# Changing a minibinder against a Nocardia SCP2 domain protein

The target was an SCP2 sterol-binding domain-containing protein from Nocardia.

Target sequence: MYDITEIDPAQVSPGEFKNLIASTSDEKLRAALADPNIRNTMLDTVFARMPDRLSVDEARGVDATVLWRVGQTPDEWLVTIRDGGCTVTKATAGVKPTVSLTLGDVLFLRLLSGQASGTKSMLSGKLRVKGDVLFARRVEKLFSTD

Starting binder sequence: DEAEEAEKNYKKFVKALRKEIKELAKELKKLEKKGGGSKDKIKKAKKKIKEKYRFIPVLRKTFEEEYQKLLEEAENQ

Predicted complex (target, then binder):
């Protein structure tokens, strides 16, 4: 059994990565994410896979520019969802997003692997949503395909 | 204290959703008076209103469950 620090996330399937996150405790996840090389690889991998993992059915009719603000720095990523697909970029300067999501590293991984509720996280204050608050529920369905 | 934060957030989000619904309802009225060329915008506005309305009870149920959990956790500390 491999732990999260021994696996290159880009070299495992999306399903294997999701299962690895699911089997890793919050404590171990936090410890792994304290290493900037591991953290950057995980974040880059998750965002790079968003277009392929996007639920076509749930994305139908969604037209949003979503600013993701992840972690303490934070790392900023712009995800545009339009016409049933999405594009991802780190070029966020001068862009006015329709919704902003601010959350920690661990919650980000849990949310994108289907282990956390966006609605619960918003209520607890762990997920800050600026703009359309319905998006806390949408994120659960858009990227948490079973 | 965590329970109080969740309650504040719940009330804030319900208020925001109700305000958004009211604004969409005003927009829908204007679109319906115009007629012609507005059918797609009317359909989209109705869908947004329905989605936001349907989220309010979901948010309420989620809040009630989390509130009870947080109270129980505070008592056990």
């Amino acid at each position: 059994m491999y732990d999260i620090t021994e696996i290159d996330p880009a070299q495992v399937s999306p399903g294997e990565f999701k299962n690895l996150i699911a089997s890793t405790s919050d404590e171990k996840l936090r410890a792994a994410l304290a290493d900037p090389n591991i953290r950057n690889t995980m974040l880059d991998t998750v965002f790079a896979r968003m277009p392929d993992r996007l639920s076509v059915d749930e994305a139908r009719g969604v037209d949003a520019t979503v600013l993701w603000r992840v972690g303490q720095t934070p790392d900023e990523w712009l995800v545009t969802i339009r016409d049933g697909g999405c594009t991802v970029t780190k070029a966020t300067a001068g862009v006015k997003p329709t919704v902003s999501l601010t959350l920690g590293d661990v919650l980000f991984l849990r949310l994108l692997s289907g282990q956390a509720s966006g609605t619960k996280s918003m209520l607890s204050g762990k997920l800050r949503v600026k703009g359309d608050v319905l998006f806390a529920r949408r994120v659960e369905k858009l990227f948490s395909t079973d | 204290d965590e329970a109080e934060e969740a309650e504040k957030n719940y009330k804030k989000f319900v208020k925001a959703l109700r305000k958004e619904i009211k604004e969409l309802a005003k927009e829908l009225k204007k679109l319906e008076k115009k007629g012609g060329g507005s059918k797609d915008k009317i359909k989209k506005a109705k869908k947004k209103i329905k989605e936001k309305y349907r989220f309010i009870p979901v948010l309420r149920k989620t809040f009630e469950e989390e509130y009870q959990k947080l109270l129980e956790e505070a008592e056990n500390q």

Every structure and effect on binding described here was predicted by computer, and none was measured.

## Helix 1 and the target surface around Leu123

The first mutant carried A6L, in helix 1 of the binder, where Ala6 only grazed the target's Leu123. With this change, the predicted complex was tighter. Leu6 rested firmly against Leu123, probably because its longer side chain could cover a greasy surface that a methyl group hardly reached. This mutant became the best design so far.

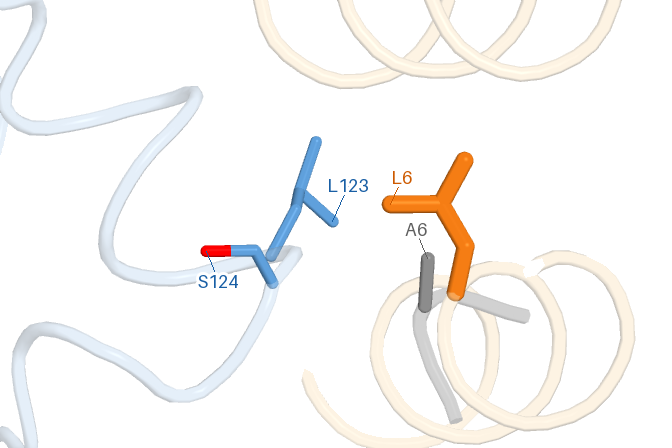
A6L near target Leu123 and Ser124, with the old side chain in gray, the new one in orange and target residues in blue. Here and below, any dashes link polar atoms that lie close in one sampled model; only those that persist from model to model count as bonds in the text.

The next mutant combined L6M, L17V and E66K. Binder Leu6 lay against target Leu123, Leu17 against Val133, and Glu66, in helix 2, formed a salt bridge with Lys120. The model estimated that these changes diminished binding, and they were dropped. Met6 kept its contact and reached the target's Ser124, but the shorter Val17 drew back from Val133, and Lys66 put a positive charge beside Lys120. Poorer packing, repulsion or both could have been responsible.

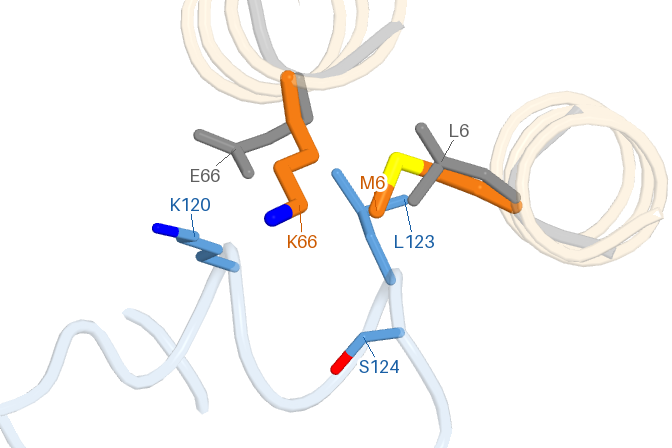
L6M and E66K, shown with target Lys120, Leu123 and Ser124.

F13Y added a hydroxyl to a helix 1 ring that sat among the target's Met122, Leu123 and Val133. Against the best design so far, it was predicted to win on binding, and it was kept. Tyr13 gave up Leu123 but held Met122 and Val133, and it both contacted Val129 and hydrogen-bonded to that residue's backbone. Binder Glu20 also gained a hydrogen bond to the Val133 backbone. The likely advantage was a ring that retained hydrophobic packing while its polar tip found a partner on a target strand.

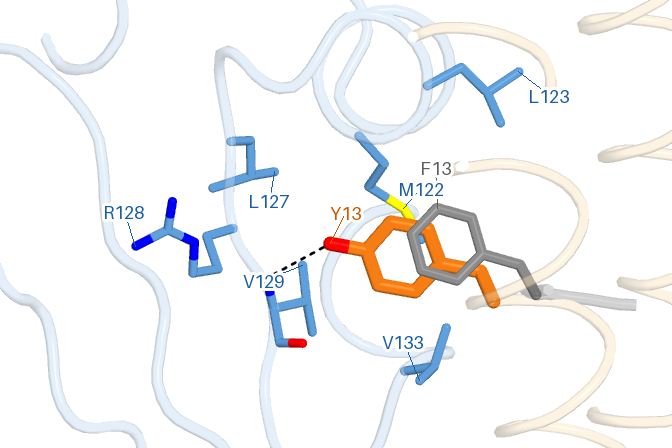
F13Y among target Met122, Leu123, Leu127, Arg128, Val129 and Val133.

## Both helices, from target Lys120 to Asp132

E5P, L6M and T62L were made together. In the binder, Glu5 skimmed target Leu123 and Ser124, Leu6 leaned on Leu123, and Thr62 in helix 2 fitted against Thr119, Lys120 and Leu123. The modelled complex was much weaker, so none was retained. Met6 still met Leu123, but Leu62 kept only Thr119, and the salt bridge from binder Glu51 to target Arg138 disappeared. Leucine may have been too bulky for the threonine's place, and proline may have disturbed helix 1, though their effects could not be separated.

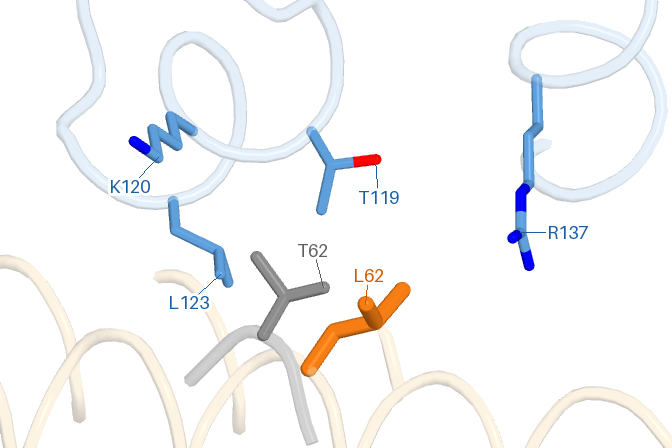
T62L, shown with target Thr119, Lys120, Leu123 and Arg137.

Another mutant joined Y10R, E20K and E66W. Binder Tyr10 contacted target Leu123, Glu20 bonded to the Val133 backbone while lying near the like-charged Asp132, and Glu66 paired with Lys120. The estimate was a large drop in binding, and the mutant was discarded. The binder shifted on the target: Trp66 spread over Ser117, Thr119 and Lys120, Arg10 scarcely reached Leu123, and Lys20 formed a salt bridge with Asp132. The new pairing apparently could not offset the loss of the salt bridges at binder Glu51, Lys52 and Glu66 and of Leu17's contact with Val133.

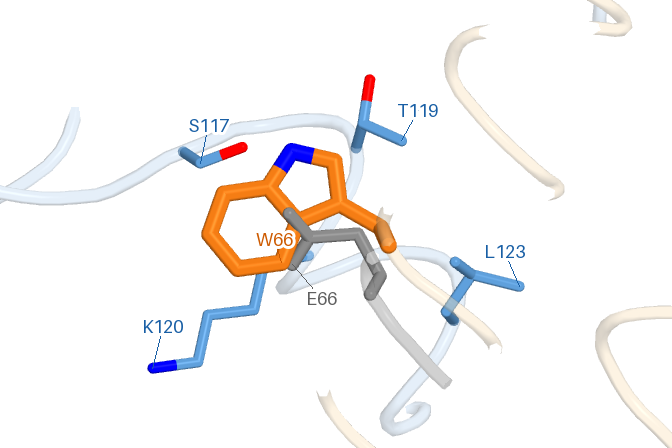
E66W near target Ser117, Thr119, Lys120 and Leu123, with the old binder laid onto the new pose.

D1S, E20Q and K52A came next. Binder Asp1 had no lasting contact, while Glu20 and Lys52 both lay by the target's Asp132, the first with a like charge and the second in a salt bridge. This mutant was predicted to beat the best design so far, and all three changes were carried forward. Ser1 stayed free, but Gln20 hydrogen-bonded to Asp132 and the backbone of Val133 and Leu134. Binder Ala52, Leu17 and Lys48 closed around Leu134, and Ala16 met Val133, although the Glu51 salt bridge was lost. Relief of repulsion and closer packing plausibly outweighed the lost ion pairs, but no change was tested alone.

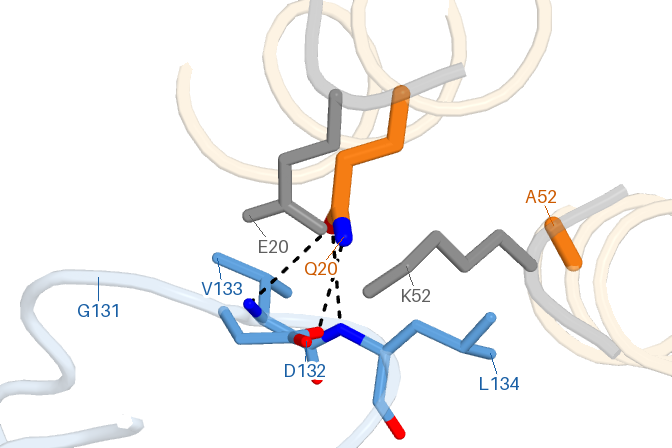
E20Q and K52A beside target Gly131, Asp132, Val133 and Leu134.

## Helix 2 opposite target Leu134 and Arg137

E51M replaced a binder glutamate that now only brushed the target's Leu134. When it was introduced, the predicted complex was about as tight as before. Met51 lay along target Arg138, perhaps too exposed there for the contact to matter. Glu51 was retained.

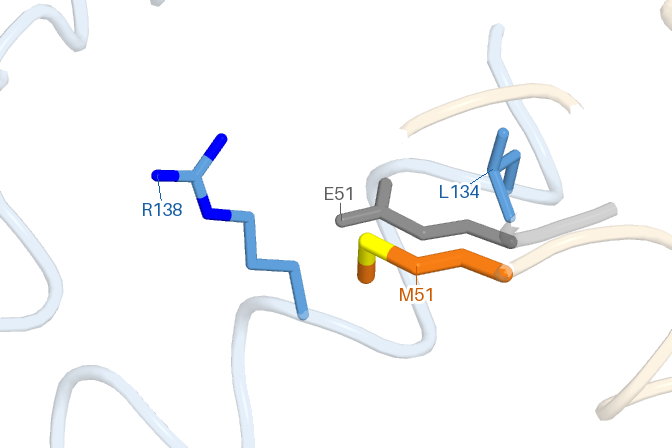
E51M near target Leu134 and Arg138.

F55W enlarged a binder ring that rested on target Met122 and Arg137. The model estimated essentially no change in binding, and Phe55 stayed. Trp55 kept both partners, reached Val133 and Leu134, and hydrogen-bonded to Thr119. The contacts did not explain why this richer set brought no benefit.

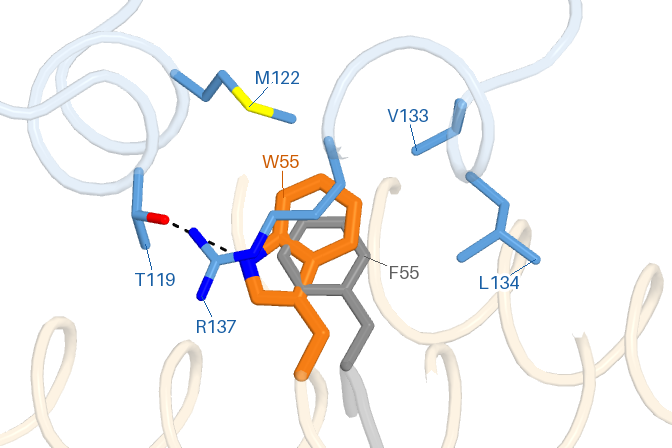
F55W among target Thr119, Met122, Val133, Leu134 and Arg137.

## Helix 1 and the neighboring face of helix 2

E5A shortened a binder side chain in faint contact with target Leu123, Ser124 and Gly125. In the prediction it tied with the best design so far, and it was not adopted. Ala5 still skimmed Leu123 and Ser124, suggesting that the glutamate had contributed little.

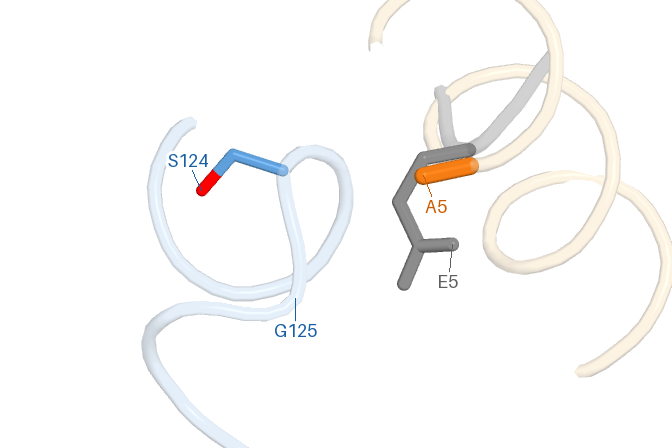
E5A beside target Ser124 and Gly125.

The following mutant carried Y10E, Q20R and E66F. Binder Tyr10 by now hardly met target Leu123, Gln20 made its hydrogen bonds around Asp132, and Glu66 paired with Lys120. With these changes the computed complex was weaker, and they were set aside. Glu10 settled against Leu123, Arg20 traded the backbone hydrogen bonds for a salt bridge with Asp132, and Phe66 touched Lys120 without balancing its charge. As with Lys20, a positive charge facing Asp132 did not rescue a mutant lacking Glu66, so either position might have been at fault.

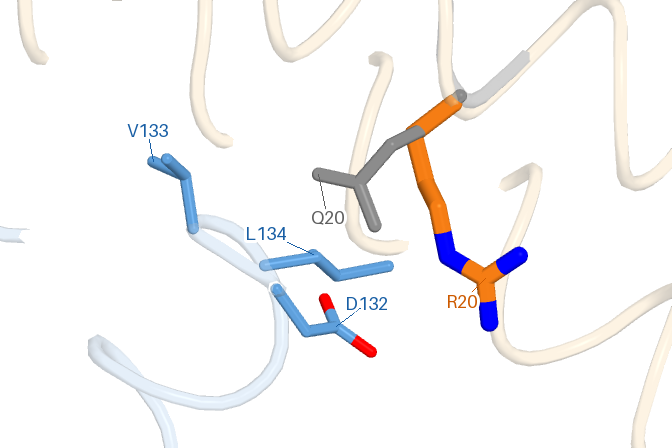
Q20R, shown with target Asp132, Val133 and Leu134.

E51T, L59A and E66Q all fell in helix 2, where Glu51 grazed target Leu134, Leu59 pressed on Leu123 and Glu66 paired with Lys120. The model estimated that binding fell sharply, and none was kept. Thr51 made no stable contact, while Ala59 and Gln66 barely reached the target. In helix 1, Tyr13 also lost its hold on target Val129 and Val133. Removing both hydrophobic bulk and a salt bridge may have loosened the fit across the whole site.

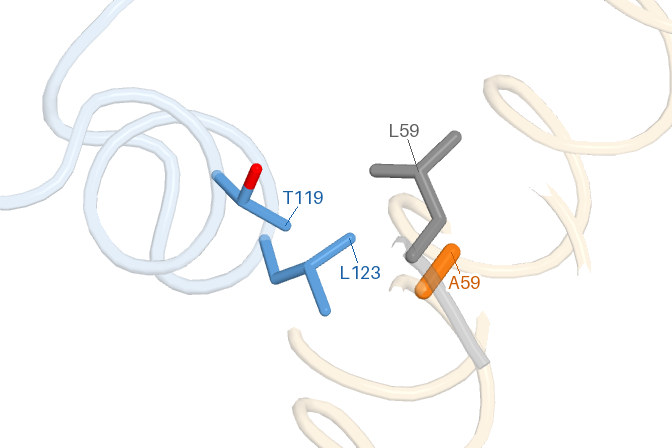
L59A opposite target Thr119 and Leu123.

E51Q alone removed the charge from binder Glu51, at the fringe of the target's Leu134. Against the best design so far, the expected result was a tie, and the change was left out. Gln51 made the same light contact, which suggested that the charge mattered little in this arrangement.

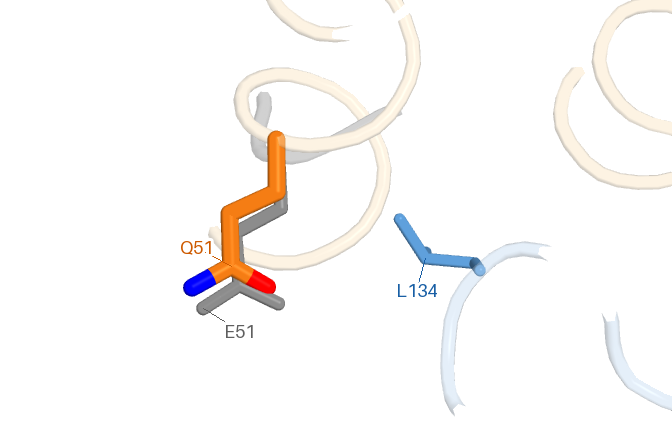
E51Q beside target Leu134.

A16L enlarged a helix 1 alanine that sat against target Val133. The modelled complex was no different in strength, so Ala16 remained. Leu16 met the same valine and found no new partner, so its extra carbons probably buried little more of the target.

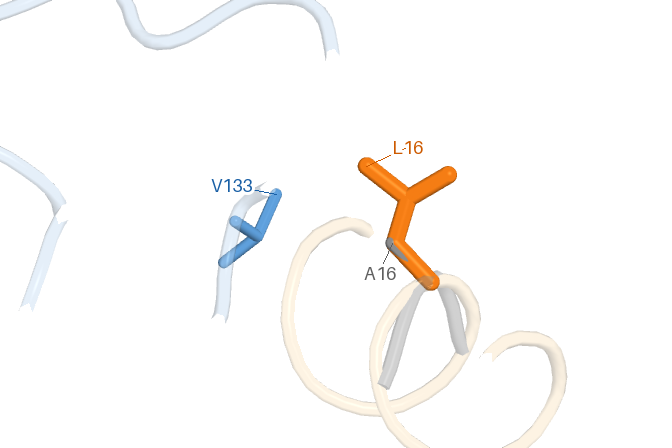
A16L against target Val133.

V58I lengthened a helix 2 side chain that lightly touched target Thr119 and Arg137. The model estimated no appreciable effect on binding, and Val58 stayed. Ile58 touched the same residues just as lightly, an added carbon apparently being too little to close the gap.

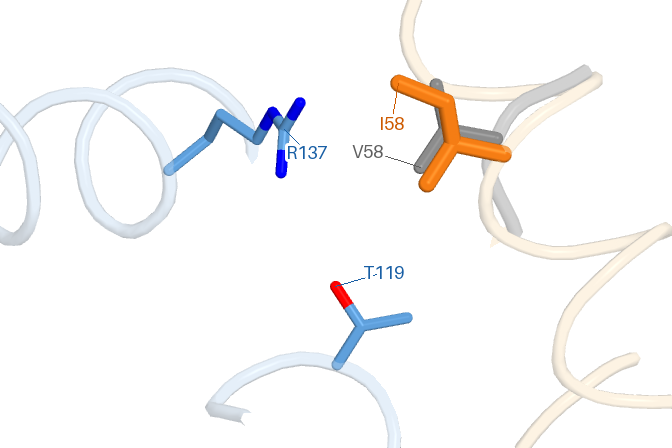
V58I near target Thr119 and Arg137.

E5K reversed the charge of binder Glu5, which skimmed target Leu123, Ser124 and Gly125. It was predicted to bind about as well as the best design so far, and was not taken forward. Lys5 lay against Ser124 but formed no salt bridge. Together with the alanine mutant, this suggested a position indifferent to charge.

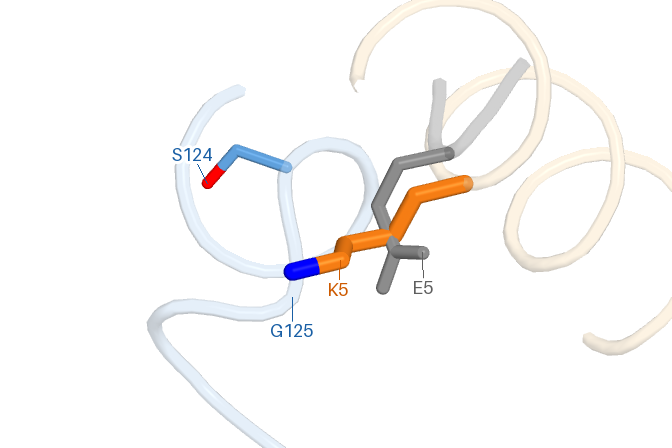
E5K beside target Ser124 and Gly125.

## Helix 2 and the target's arginines

F55D put a small acid in place of the binder ring lying on target Met122 and Arg137. With it, the predicted complex was about equally tight, and Phe55 was retained. Asp55 lost Met122 but formed a salt bridge with Arg137, which may have compensated. Since tryptophan had also tied, this position seemed to accept quite different ways of meeting the arginine.

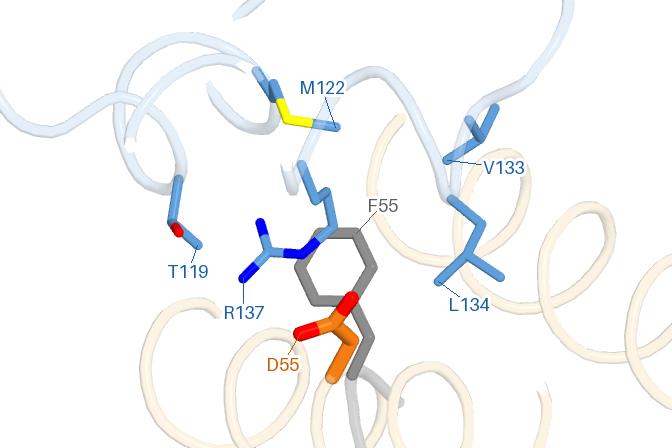
F55D among target Thr119, Met122, Val133, Leu134 and Arg137.

E51F placed a ring where binder Glu51 brushed target Leu134. Estimated binding was essentially unchanged, and the change was not kept. Phe51 contacted Leu134, Arg137 and Arg138, while binder Lys48 lost its contact with Leu134. As with methionine, added packing at this edge seemed to be worth little.

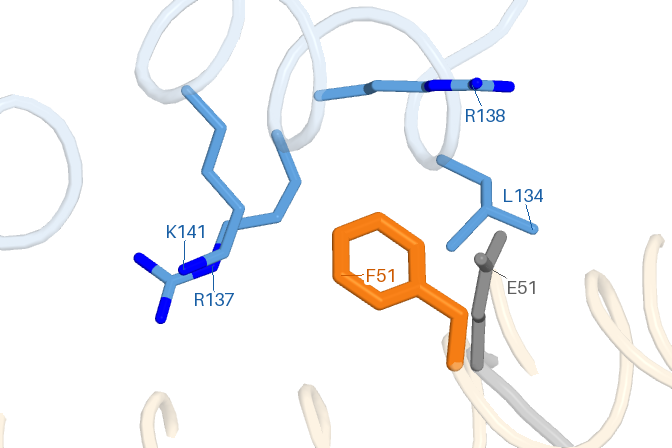
E51F, shown with target Leu134, Arg137, Arg138 and Lys141.

## The complete interface

The best design overall carried D1S, A6L, F13Y, E20Q and K52A. It was predicted to bind far better than the starting design, and its interface was modelled with confidence.

Final binder sequence: SEAEELEKNYKKYVKALRKQIKELAKELKKLEKKGGGSKDKIKKAKKKIKEAYRFIPVLRKTFEEEYQKLLEEAENQ

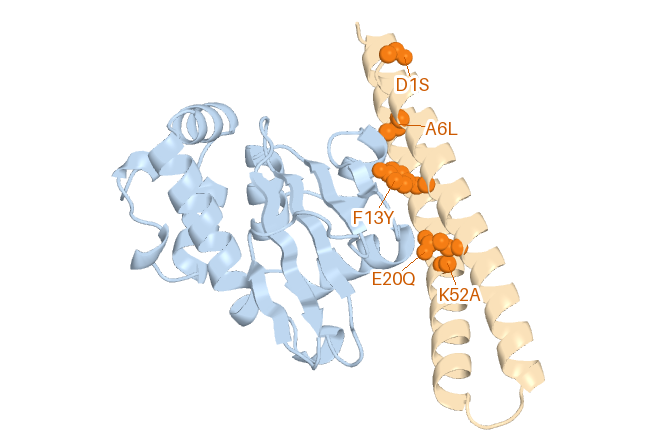
The whole final complex, with the target in pale blue, the binder in pale orange and side chains that differ from the start as orange spheres.

The predictions favored a binder that covered the target's hydrophobic Met122, Leu123, Val133 and Leu134 and hydrogen-bonded to the backbone nearby. The clearest evidence supported leucine at binder position 6, against Leu123, and tyrosine at 13, reaching the Val129 backbone. A neutral amide at 20 and a small residue at 52 were favored as part of a group. The best design also retained binder Asn9, bonded to the Leu123 backbone, leucines at 17 and 59, a compact threonine at 62, and glutamate at 66 opposite target Lys120.

Binder positions 16, 51, 55 and 58 tolerated the single changes tried, as did position 5, but extra contacts there brought no predicted gain. The predictions argued against shrinking Leu17 or Leu59, enlarging Thr62, putting proline in helix 1, placing a positive charge at 20 and replacing Glu66. Each of these warnings came from mutants with several changes, so none was established alone, although every mutant that lacked Glu66 was predicted to bind less well.